# An antibody Fv against the helical face of a MarR family regulator

This Fv covers a mostly helical surface of a MarR family transcriptional regulator, where leucines, valines and alanines lie among acidic side chains.

Target sequence: MAEVDLTLAQYRVLVFVDGVDRPATEVARLLGVSPSTLTSVVDGLCGRDLVQRLSDPADGRRVVLSITDDGRARVARADAAVADRLSGLLARLGPERASAALDGLDLLNEAMDDYLREHFGGRR

Starting Fv: VH: QVQLVQSGSELKKPGASVKVSCKASGYTSTGYPIHWVRQAPGQGLEWMGWINAKTGEPTYADDFKGRFVFSLDTSVSTAYLQISSLKAEDTAVYYCARALRPKQPFDYWGQGTLVTVSS VL: DIVMTQSPLSLPVTPGEPASISCKSSQSIRRPFFGFSYLAWYLQKPGQSPQLLIYWAFLRFSGVPDRFSGSGSGTDFTLKISRVEAEDVGVYYCKQSLDLSAFGQGTKLEIK

Here is the predicted structure of the unmutated complex.
Amino acid sequence: MAEVDLTLAQYRVLVFVDGVDRPATEVARLLGVSPSTLTSVVDGLCGRDLVQRLSDPADGRRVVLSITDDGRARVARADAAVADRLSGLLARLGPERASAALDGLDLLNEAMDDYLREHFGGRR
Amino acid sequence: QVQLVQSGSELKKPGASVKVSCKASGYTSTGYPIHWVRQAPGQGLEWMGWINAKTGEPTYADDFKGRFVFSLDTSVSTAYLQISSLKAEDTAVYYCARALRPKQPFDYWGQGTLVTVSS
Amino acid sequence: DIVMTQSPLSLPVTPGEPASISCKSSQSIRRPFFGFSYLAWYLQKPGQSPQLLIYWAFLRFSGVPDRFSGSGSGTDFTLKISRVEAEDVGVYYCKQSLDLSAFGQGTKLEIK
């Protein structure tokens, strides 16, 4: 994260809105942070032109977070760094154990998908 | 050595039915989903759906709900694709493929089964 | 439904030169908590079954030469071949597996 000049909180916000515009309140709940804490993180991202605030067409007082092209590029750099680290770790396990580890990550992703569906109506 | 061996080519008339088999060997087949993929002549790959190898529960892509039925016979480690009321547009190569989980990539593919529907 | 769009659809390449294939999804195929994209690349050589090249957008499958690399996340993905060889001829497909599955239209790589 430091290599791409992002805090962990900033990276998580970008990931949550990559390809999916989300209400700020939803992003705060996904992060497990207060609205004021999210506002601070998002202010930093907006000041760097990585995220923008938009008005919700259905309710002009609601704030929707949208990733910019620069934000998408920054996430891509962060993802590449994570991918490189993950590849190195998987190589230490050997093919069979690496496959089992990736299966475990997919199980956790499925559990998270079920959680989001139950609490956010399957919004993406 | 993991293998998926499919049944041979079929020539059918419109309105008939066909059952394509996909026999798994070299691994414990009950742990791995089987997916089905269609490729019409000169066309790209089209995902049809998958079957849970433990429960036998199928999931179909929208375009394949109806005349297409996935099934298993675990006693012979074989998955089946049955197509009823065949139409000329069903002419294609049908592949089976294995994945570790439903969202994982297909690491092993069958050789494909050509089904030709012609009057 | 998530639509996968590849470009170009036809790619003539001189042997020894690089090649790049783009794949775009109509919506993000990343998970928020474990932010990897469920994107795979397959090659179908003439007369053969498809074979896996890349999964999770960047992980090279066992036995795949290192001249193949994948990149991208969210909605925009790229497959690169650093130096095209004659054996690389065929049709390349991207596939998403986040919500059901869907293939791209295919990119036919040819030697010119």

All structures and binding changes here are computed from predicted interfaces, not measured. Binder residues carry VH or VL, numbered sequentially along each chain; unprefixed residues belong to the target. Each candidate is compared with the parent sequence, meaning the best design so far.

## CDR-H3, CDR-L1 and the acidic helix

VH Arg101Tyr/VL Tyr38Asn reduces predicted binding and is dropped. In the parent sequence, VH Arg101 forms salt bridges with Asp103 and Glu110, while VL Tyr38 hydrogen-bonds to Asn109. Losing either could hurt, but the candidate cannot be placed reliably, so its contacts are unknown.

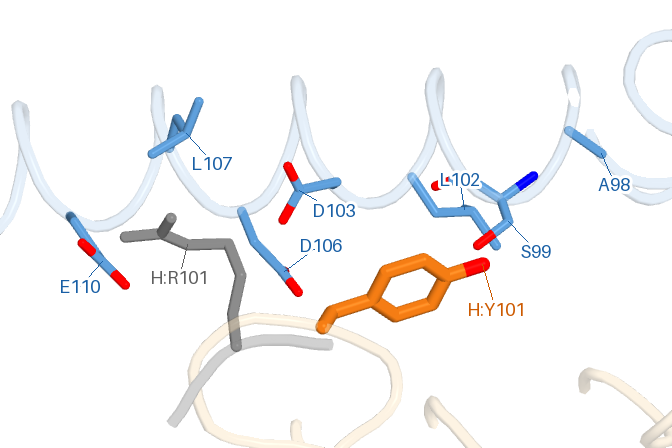
VH Arg101Tyr overlaid on the parent pose, with the old side chain gray, the new one orange and target residues, including Asp103, Leu107 and Glu110, blue. In every panel, a dashed line is a polar contact in that particular model; some don't hold up in repeat predictions, and the text doesn't count them.

VH Gln104Arg/VL Pro32Leu improves predicted binding and becomes the parent sequence. VH Arg104 replaces a hydrogen bond to Asp106 with packing and a salt bridge. VL Leu32 keeps the proline's contact with Phe16 but loses Leu116. The new charge pairing is a plausible cause, although neither edit is tested alone.

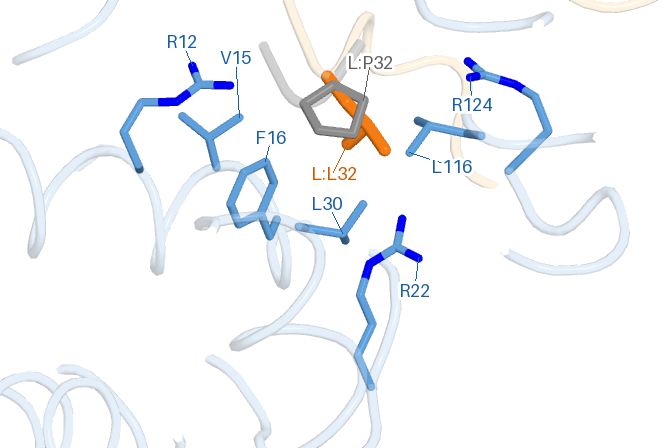
VL Pro32Leu near Phe16 and Leu116.

With VH Pro102Lys/VL Arg31Met, predicted binding is essentially unchanged, and neither edit is kept. VH Pro102 only grazes Glu110, and the lysine finds no lasting partner. VL Met31 still lies against Asn109 but gives up the salt bridge to Asp106. A new bridge from VH Lys103 to Asp113 may compensate.

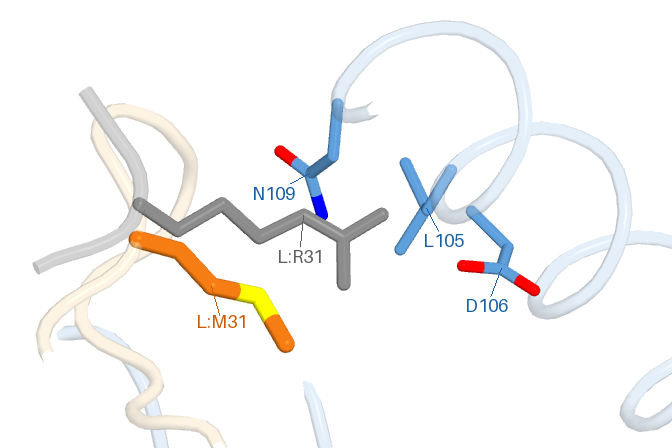
VL Arg31Met beside Leu105, Asp106 and Asn109.

## The edges of the interface

VH Ala53Pro/VL Arg31Met also scores about level with the parent sequence, which stays. VH position 53 makes no stable contact with either side chain, and VL Met31 again keeps Asn109 while losing Asp106. That salt bridge therefore looks dispensable here.

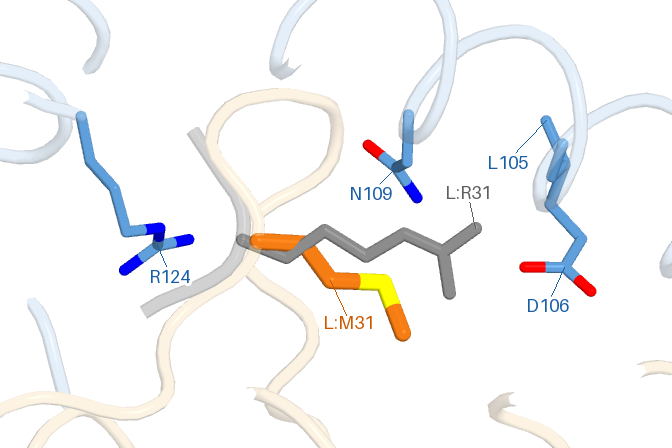
VL Arg31Met with Asp106, Asn109 and Arg124.

For VH Ser29Phe/VL Leu98Lys, predicted affinity increases, and both edits are carried forward. VH position 29 has no steady partner before or after, and VL Lys98 only brushes Arg124, against which the leucine packs. These local contacts do not explain the gain. Elsewhere, VH Leu100 reaches Asp103 and VL Ser28 hydrogen-bonds to the Asp18 backbone, so the benefit may be indirect.

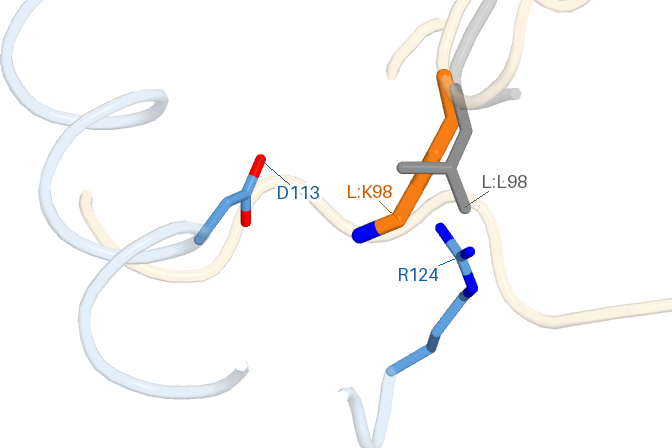
VL Leu98Lys near Asp113 and Arg124.

## CDR-L1 and the hydrophobic surface

VL Phe33Asn scores far below the parent sequence and is discarded. The phenylalanine rests against Leu108, Asn109 and Met112, with backbone hydrogen bonds to Arg12 and Asn109. Asparagine retains only the Met112 contact. The large ring probably both covers nonpolar surface and holds the loop where its backbone can bond.

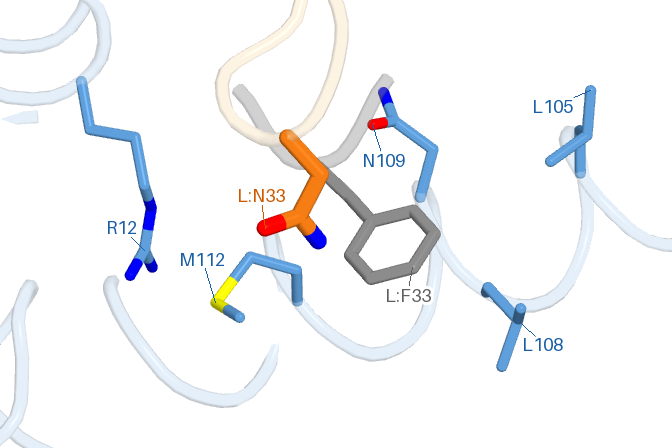
VL Phe33Asn among Arg12, Leu108, Asn109 and Met112.

VL Phe36Tyr lowers predicted affinity and is not kept. The phenylalanine touches Asp79, Val82, Ala83 and Leu86, whereas tyrosine settles against none of them. Burying a hydroxyl without a good partner is costly, which may be why this largely nonpolar patch disfavors it.

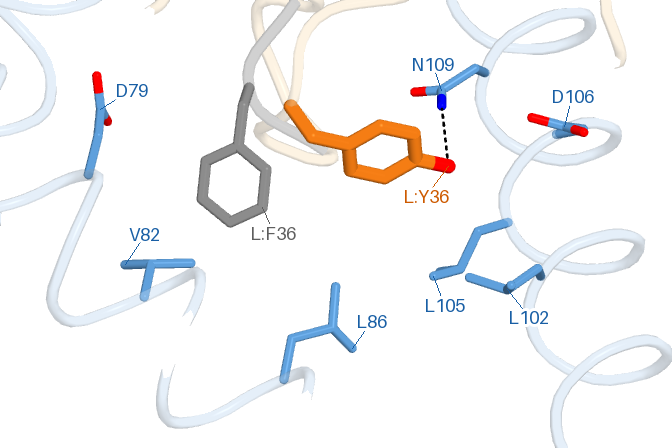
VL Phe36Tyr near Asp79, Val82 and Leu86.

VL Arg31Leu/VL Leu32Glu sharply reduces predicted binding, so the parent sequence stands. VL Leu31 keeps Asn109 but cannot form the Asp106 salt bridge. VL Glu32 loses Phe16 and the backbone hydrogen bonds to Arg12 and Asn109, lying instead against Met112 and Leu116, close to negatively charged Asp113. Since methionine appears tolerated at VL position 31, the glutamate is the likelier culprit, though the edits are not separated.

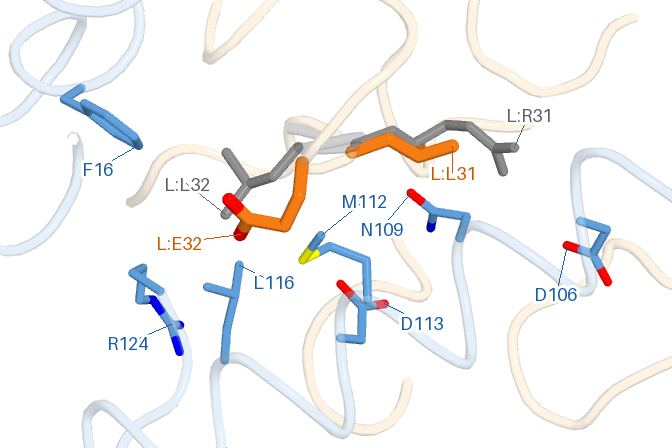
VL Arg31Leu/VL Leu32Glu with Phe16, Asp106, Asn109 and Asp113.

With VL Arg30Phe, predicted affinity decreases steeply, and the edit is rejected. The arginine lies against Val15 and forms salt bridges to Asp18 and Asp79, which phenylalanine cannot do. The candidate's placement is uncertain, but the arginine plausibly anchors the loop between these acids.

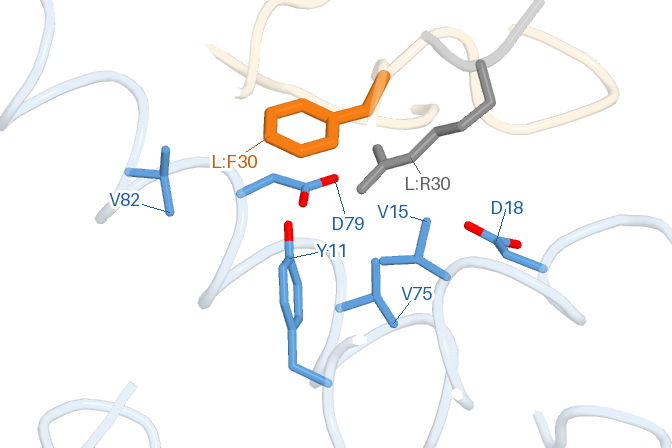
VL Arg30Phe beside Val15, Asp18 and Asp79.

## CDR-L2 and its neighboring helices

VL Trp56Tyr scores far below the parent sequence and is set aside. Tryptophan spans Leu102 and Leu105; tyrosine keeps Leu102, loses Leu105 and hydrogen-bonds to Asp106. Contacts also shift in CDR-H3 and CDR-L1. The new polar bond apparently cannot replace the broader ring's coverage of the leucines.

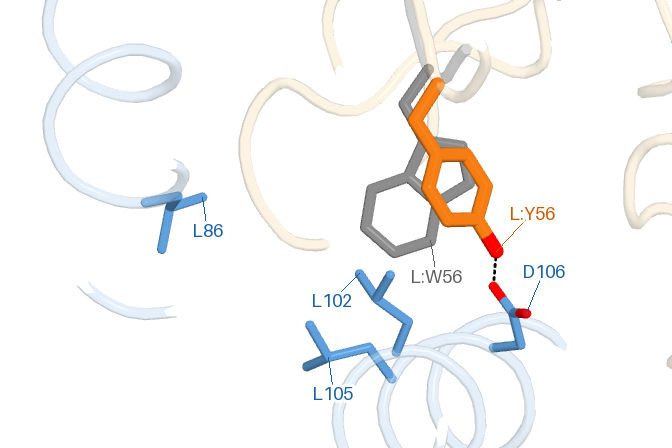
VL Trp56Tyr with Leu102, Leu105 and Asp106.

VL Phe58Leu improves predicted binding and joins the parent sequence. Leucine keeps Asp79 and Ala83 while releasing Ala80, and neighboring VL Leu59 now reaches Ala83. The smaller side chain may let the loop seat better. The gain comes even though VH Arg101 loses its salt bridge to Glu110.

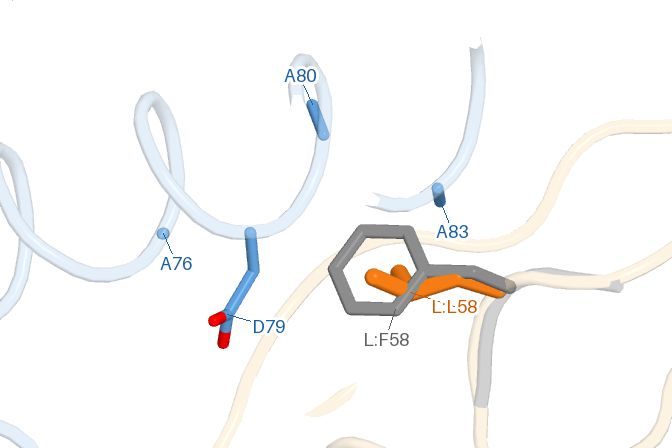
VL Phe58Leu beside Asp79, Ala80 and Ala83.

VL Leu59Gly greatly reduces predicted binding, so the leucine stays. It packs against Ala83 and Leu86, while glycine makes no lasting contact. VL Leu58 also loses Ala83, and VL Tyr55 loses Leu102. Removing the side chain probably leaves a gap and loosens the loop.

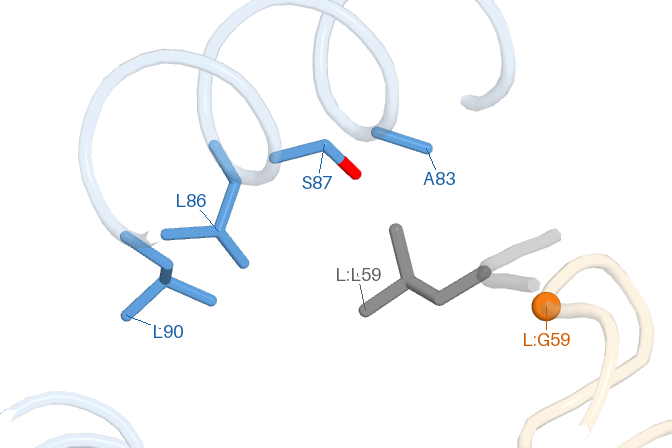
VL Leu59Gly near Ala83, Leu86 and Ser87.

For VL Phe36Tyr/VL Leu59His, predicted affinity decreases markedly, and both edits are dropped. VL Tyr36 holds Ala83 and Leu86 but loses Asp79 and Val82. VL His59 leaves Ala83 and Leu86 and merely skims Ser87, while CDR-L1 loses backbone bonds to Arg12. Both edits add polarity to the same nonpolar patch, a likely liability. The tyrosine alone is already unfavorable in an earlier parent sequence, so the histidine's share is unclear.

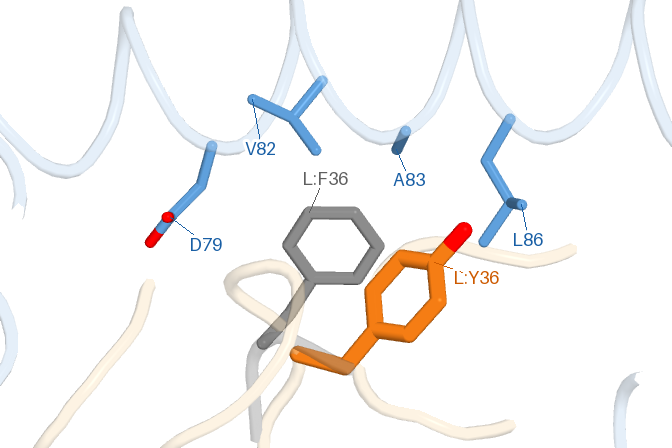
VL Phe36Tyr with Asp79, Val82, Ala83 and Leu86.

## CDR-H3 near Glu110

VH Pro102Lys on its own leaves predicted binding about the same and is not adopted. Neither side chain engages the target consistently. VH Arg101 regains its salt bridge to Glu110, again suggesting that this pairing counts for little.

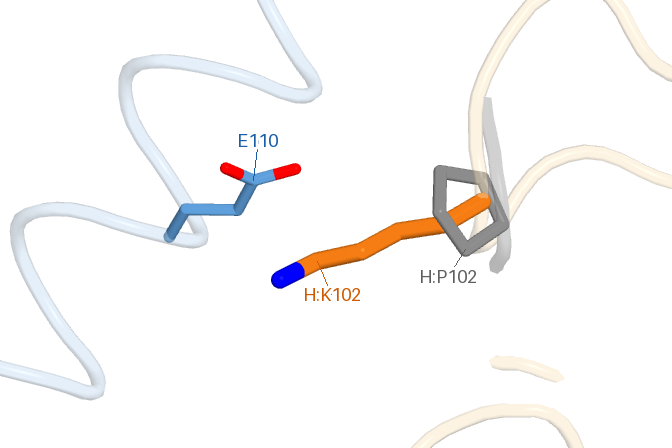
VH Pro102Lys near Glu110.

## What the target favors

The best design carries VH Ser29Phe/Gln104Arg and VL Pro32Leu/Phe58Leu/Leu98Lys. Its predicted binding is far better than that of the starting Fv, and its interface is modelled with confidence.

Final Fv: VH: QVQLVQSGSELKKPGASVKVSCKASGYTFTGYPIHWVRQAPGQGLEWMGWINAKTGEPTYADDFKGRFVFSLDTSVSTAYLQISSLKAEDTAVYYCARALRPKRPFDYWGQGTLVTVSS VL: DIVMTQSPLSLPVTPGEPASISCKSSQSIRRLFFGFSYLAWYLQKPGQSPQLLIYWALLRFSGVPDRFSGSGSGTDFTLKISRVEAEDVGVYYCKQSKDLSAFGQGTKLEIK

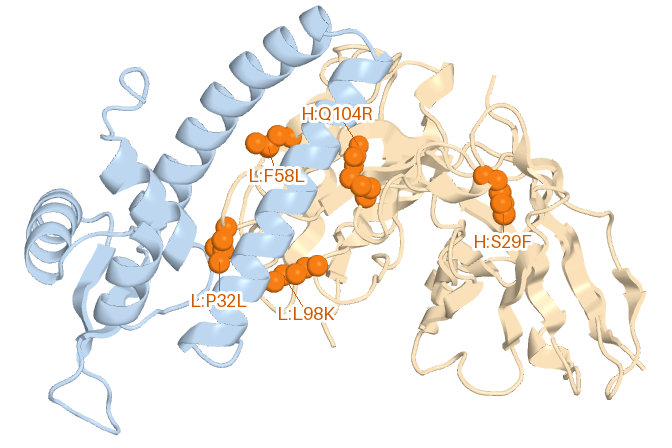
The final complex, with the target pale blue, the binder pale orange and side chains that differ from the start as orange spheres.

The predictions favor a hydrophobic core supplied by the light chain: VL Phe33 against Leu108 and Met112, VL Phe36 and VL Leu59 around Ala83 and Leu86, and VL Trp56 across Leu102 and Leu105. Fit seems to matter more than bulk, since leucine scores above phenylalanine at VL position 58.

Around that core, they favor arginines facing acids, most clearly VL Arg30 between Asp18 and Asp79. VH Arg101 at Asp103 and VH Arg104 at Asp106 fit the pattern, though their evidence comes from paired edits. VH position 102 accepts lysine, and VL position 31 appears to accept methionine.

The changes to avoid, by these predictions, are making the core positions polar, stripping their side chains, replacing VL Arg30 with a hydrophobic ring and, probably, placing an acid near Asp113. Even tyrosine, a conservative replacement for VL Phe36 or VL Trp56, reduces predicted binding.